# Substitutions in a minibinder against a Lentzea acyl carrier protein

The site on this acyl carrier protein from Lentzea posed a mixed chemical problem. Leucine, methionine and valine side chains lay among arginines and acidic residues, so a binder had to cover nonpolar surface while accommodating charges of both signs. All structures and binding outcomes reported here were computed, and none was measured.

Target sequence: MSSPTSSLTEAVRGILGRTLPGGAAPADDEVPLRDLGLTSLRMVRVVVALREELGADLPDDLLRPETFHSVRTLVSAVRAATDGT

Starting design, a 93-residue minibinder: SPEADAEIRRELERFLDALERESEAAESPEELERVVVDNGERFKANVGPPIAESPEMRRLVKRLLRMIEAFKFPENRLSPEAVEKFARLIESL

The binder met the site mainly through helices 1 and 3. Each mutant was built from, and compared with, the best design so far, called the incumbent. Substitutions always refer to the binder.

1. M67W, in helix 3, lowered computed binding. Methionine had rested against target M43, V44, V47, L63 and F68. Tryptophan lost V44 and L63, and neighbouring binder residues also lost contacts, suggesting that the rigid ring fitted this nonpolar patch less well than a flexible chain.

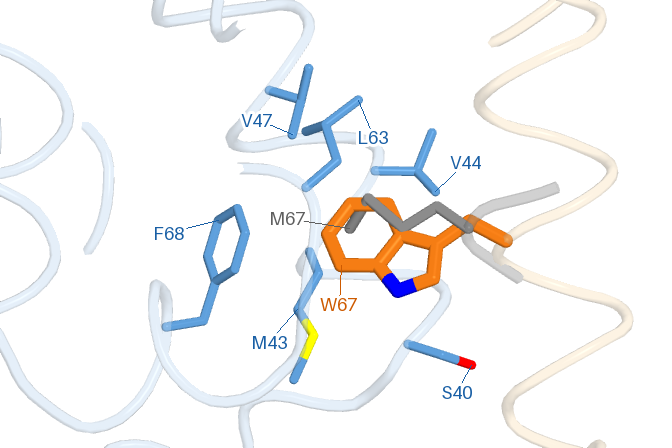
M67W is shown with target S40, M43, V44, V47, L63 and F68, with the old side chain gray, the new one orange and target residues blue. Each close-up shows one of several predicted models, with close polar atoms joined by dashes; the discussion ignores those that don't recur across predictions.

2. L12I in helix 1, with L60Q and I68V in helix 3, left computed binding about level. Position 12 gave up a marginal contact with target V48, glutamine added a hydrogen bond to target R51, and the shorter valine kept target V44 but lost L41. Gains and losses may have cancelled, and the starting design remained the incumbent.

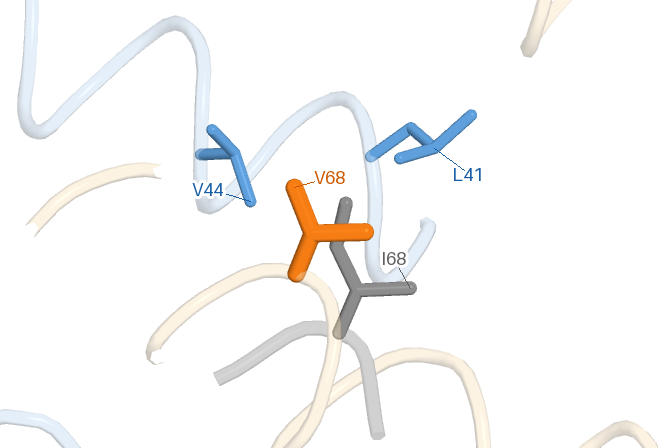
I68V is shown with target L41 and V44.

3. I68P had a negative predicted effect. Isoleucine had covered target L41 and V44, whereas proline made no lasting contact. The binder shifted, and its M67 lost target V44, V47 and F68. Proline lacks a backbone amide hydrogen and may have distorted helix 3.

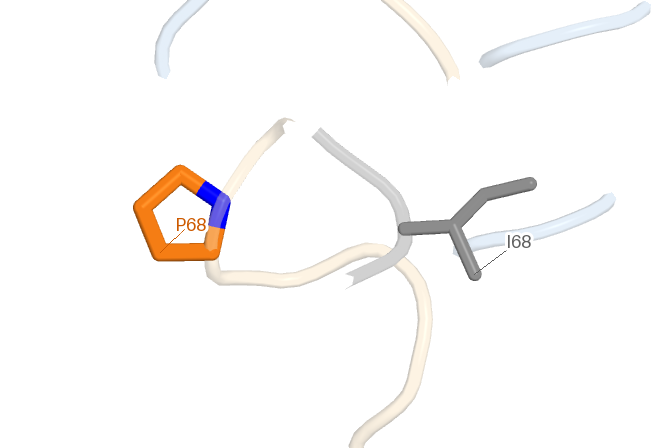
I68P is shown with the old binder laid onto the new pose, and no target residue is near enough to be drawn.

4. R9K, in helix 1, made little difference to computed binding. Arginine had formed a salt bridge with target E52, which lysine only grazed. The bridge appeared dispensable, at least while the positive charge remained.

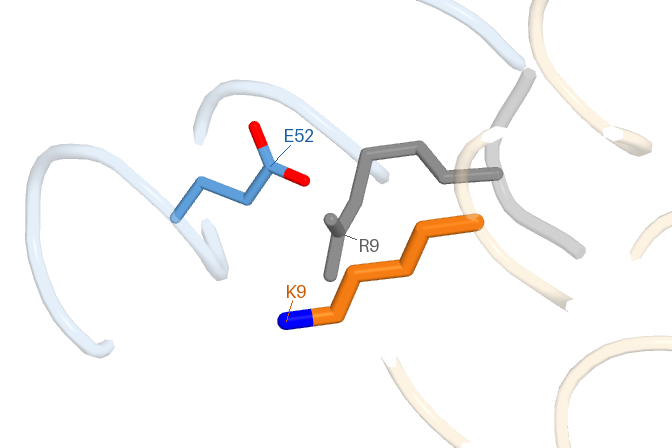
R9K is shown with target E52.

5. With R63A, in helix 3, computed binding held steady. Alanine gave up salt bridges to target D57 and D60 and a hydrogen bond to the backbone of target L58. Exposed ion pairs often contribute little because water competes for both partners, which may explain the tolerance.

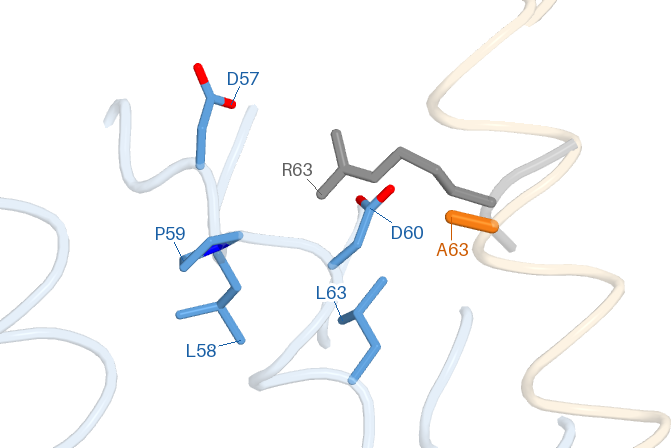
R63A is shown with target D57, L58, P59, D60 and L63.

6. Computed binding went down with E20H, in helix 1. Glutamate had paired with target R42 and R45 and lain against L41. The mutant could not be placed reliably, but histidine, being mostly neutral, would be a poor substitute for a carboxylate between arginines.

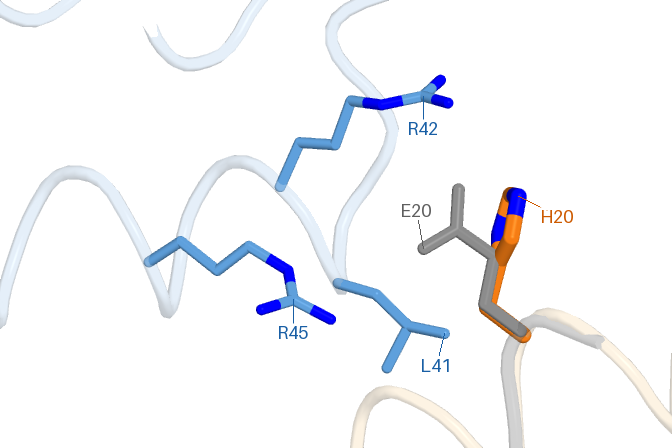
E20H is shown with target L41, R42 and R45, with the mutant laid onto the earlier pose.

7. I68D, with F73I and E75F in the loop after helix 3, sent computed binding sharply down. Binder I68 and F73 had both covered target L41, while E75 had only brushed target T39. No dependable binding geometry emerged. A charge facing target L41 and V44 was a plausible cause, although it was not tested alone.

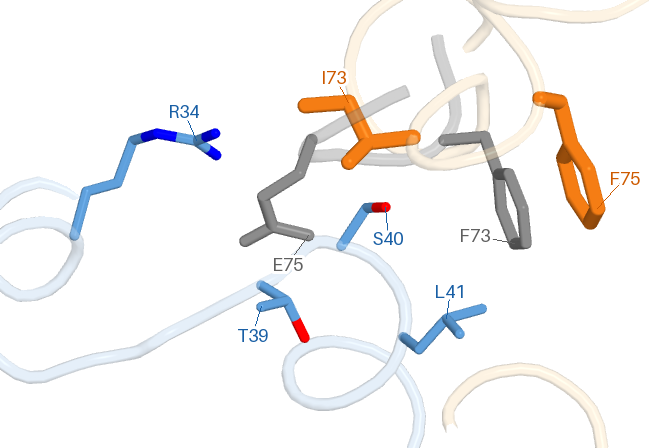
F73I and E75F are shown with target R34, T39, S40 and L41.

8. The predicted effect of L16N and L19M in helix 1, with L64M in helix 3, was negative. These leucines had together covered target L41, V44, R45 and V47. The mutant's placement was uncertain. Polar asparagine seemed the poorest match for that surface, but the methionines could also have contributed.

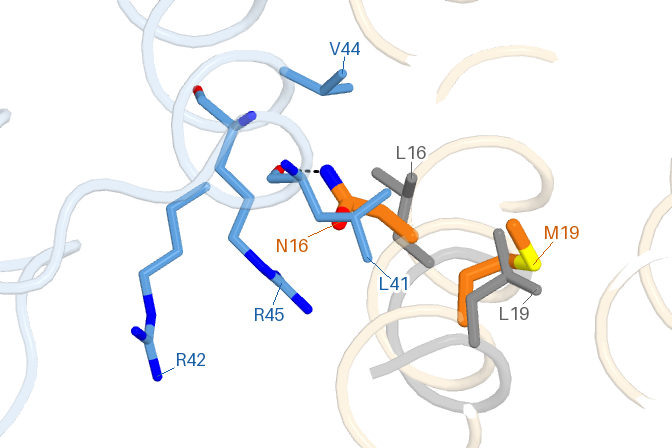
L16N and L19M are shown with target L41, R42, V44 and R45.

9. Combining L12N and D17F in helix 1 with R63W produced a large drop in computed binding and left the pose unresolved. The mutant removed the acid that had paired with target R45, made the largely noncontacting position 12 polar, and put a bulky ring where arginine had met target D57 and D60. Since R63A had been tolerated, losing that arginine alone was an unlikely explanation.

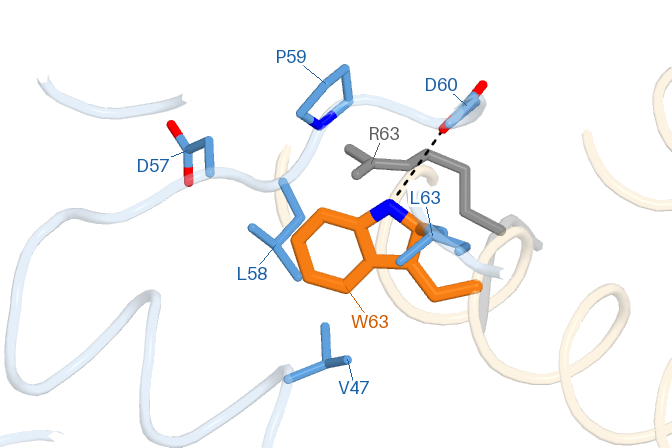
R63W is shown with target V47, D57, L58, P59, D60 and L63.

10. F71G, in helix 3, raised computed binding, and the mutant became the incumbent. Phenylalanine had touched target S40, M43, L63, R64, P65 and F68, while glycine only skimmed S40. Binder L64 now reached target L63 and binder M67 reached target R64, although binder R63 lost its salt bridges. Removing the ring may have let the helix settle more comfortably; its many contacts had not made it the favored residue.

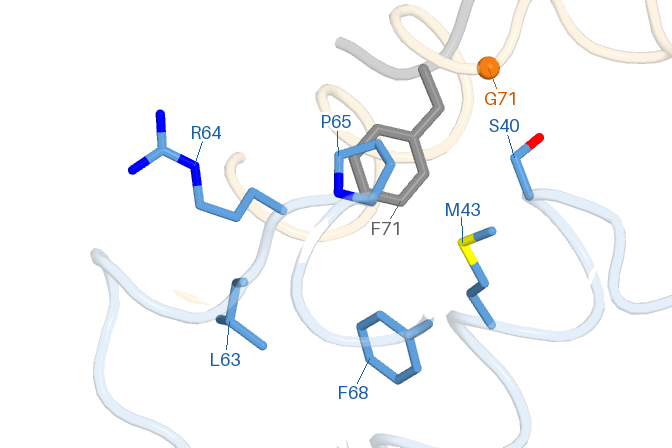
F71G is shown with target S40, M43, L63, R64, P65 and F68.

11. L12M, E20D and L60Q together reduced computed binding. Methionine remained at the margin of the interface. The shorter aspartate kept the salt bridge to target R45 but lost R42, and glutamine traded nonpolar contact with target R51 for a hydrogen bond. Either of the last two changes could have mattered.

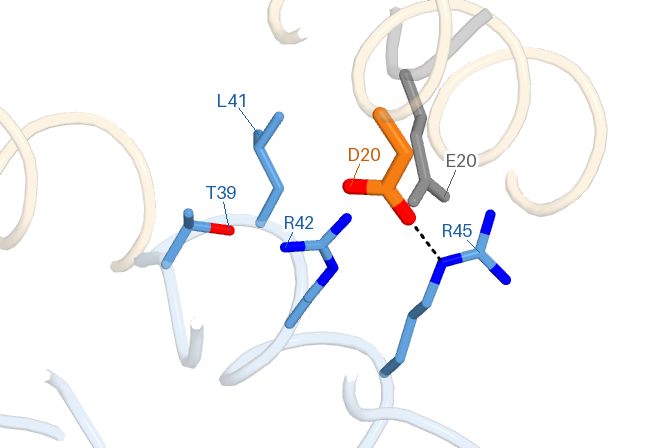
E20D is shown with target T39, L41, R42 and R45.

12. For L60I, the predicted effect was negative. Both isomers lay against target R51, so the contacts did not explain the difference. Isoleucine branches next to the backbone and may have suited helix 3 less well.

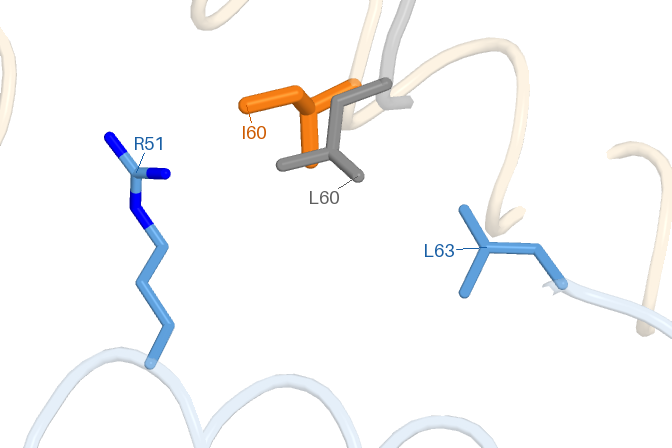
L60I is shown with target R51 and L63.

13. E13K, in helix 1, was roughly neutral for computed binding and was not retained. Glutamate had been in faint contact with target V48. Lysine formed a salt bridge with target E52, while binder E20 lost contact with target L41. As with R9K, pairing with E52 seemed to matter little.

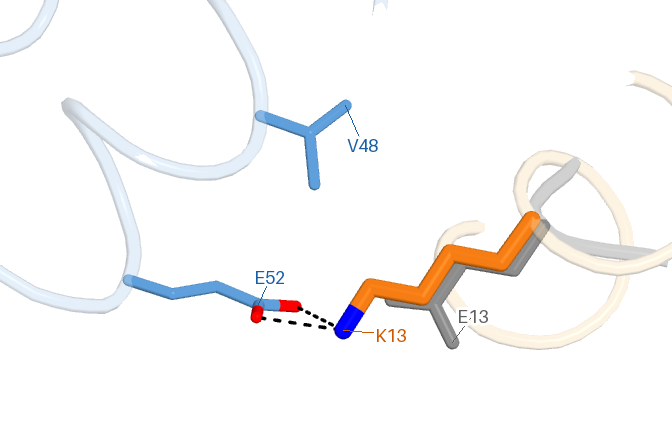
E13K is shown with target V48 and E52.

14. Computed binding fell steeply with L16R, L64Y and E75D, and no trustworthy pose was obtained. The leucines had flanked target V44, whereas binder E75 was peripheral. Arginine would bring positive charge near target R45, and tyrosine would add bulk beside target V47, but these effects could not be separated.

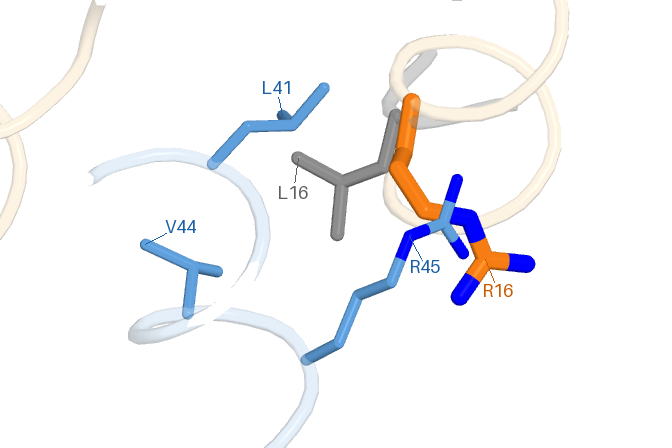
L16R is shown with target L41, V44 and R45, with the mutant laid onto the earlier pose.

15. L60Q alone brought computed binding down. Leucine had leaned on target R51, which glutamine scarcely reached, and binder L64 lost target L63. Nonpolar contact with the arginine side chain appeared useful in this incumbent. The same substitution had been tolerated in mutant 2, where other changes or the presence of binder F71 may have masked its cost.

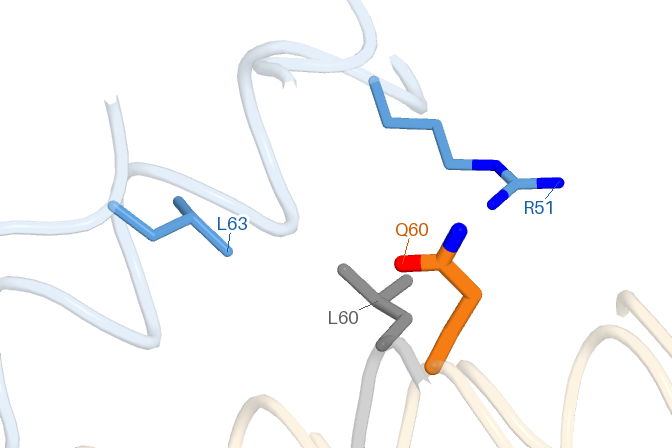
L60Q is shown with target R51 and L63.

16. E33D in helix 2, A70E in helix 3 and K72G in the following loop drove computed binding strongly up, giving a new incumbent. None of the original residues had held a persistent target contact, and only E70 gained one, against target P65. The backbone of binder G71 also formed a hydrogen bond with target R34. A second glycine may have helped the backbone turn toward R34, and the added negative charge may have suited nearby target R64, though no salt bridge appeared. No substitution could be credited individually.

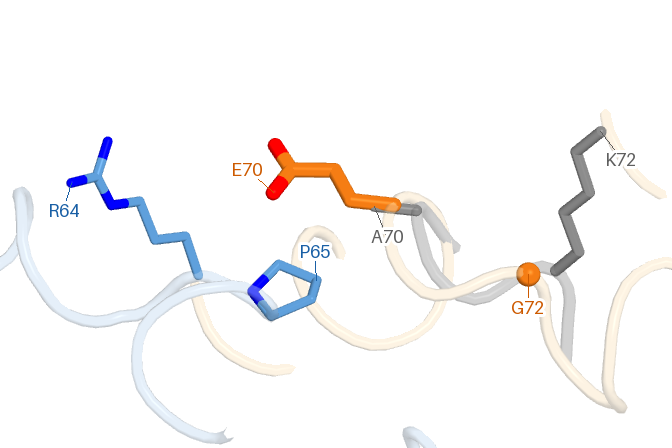
A70E and K72G are shown with target R64 and P65.

17. L16I, R63F and E75D had a strongly negative predicted effect. Isoleucine still met target V44 and R45 but lost the backbone hydrogen bond to R45. Phenylalanine exchanged the salt bridge with target D60 for contact with target R64 and F68, and position 75 stayed clear of the target. Binder I68 also lost its backbone hydrogen bond to target S40. The missing bonds suggested a poorer fit of both helices, without identifying the cause.

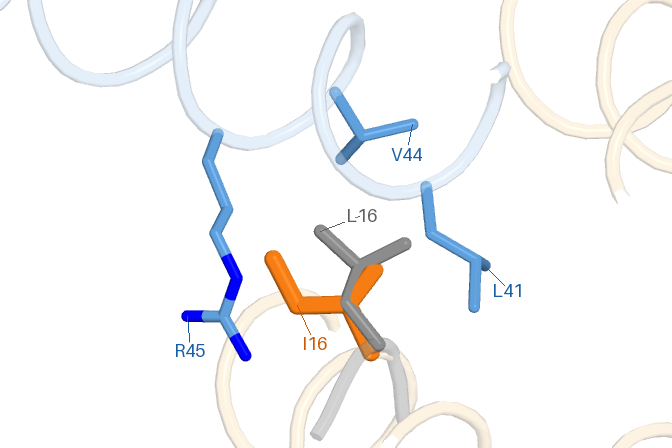
L16I is shown with target L41, V44 and R45.

The best design was mutant 16, which carried E33D, A70E, F71G and K72G. Its computed binding was far above that of the start, and its interface was predicted with confidence.

Final sequence: SPEADAEIRRELERFLDALERESEAAESPEELDRVVVDNGERFKANVGPPIAESPEMRRLVKRLLRMIEEGGFPENRLSPEAVEKFARLIESL

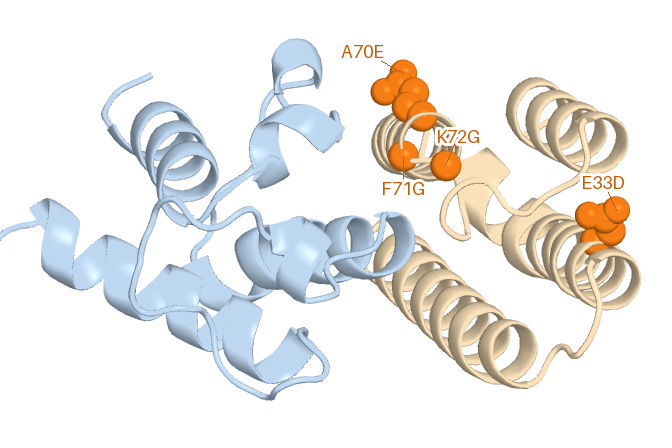
The final complex is shown with the target pale blue, the binder pale orange and side chains that differ from the start as orange spheres.

The predictions favored nonpolar cover of target L41, M43, V44 and V47, supplied by binder L16, L19, L64, M67, I68 and F73, along with leucine at binder position 60 against target R51. They also favored acids facing target R42 and R45, with the clearest evidence for binder E20. At the end of helix 3, glycine was preferred to phenylalanine at position 71, and the combination containing E70 and G72 did best. Salt bridges to target E52, D57 and D60 appeared optional. Changes to avoid were tryptophan at binder position 67, proline at 68, histidine at 20, and isoleucine or glutamine at 60. Polar or charged residues at binder positions 16 and 68 also looked unfavorable, although that evidence came only from combined substitutions.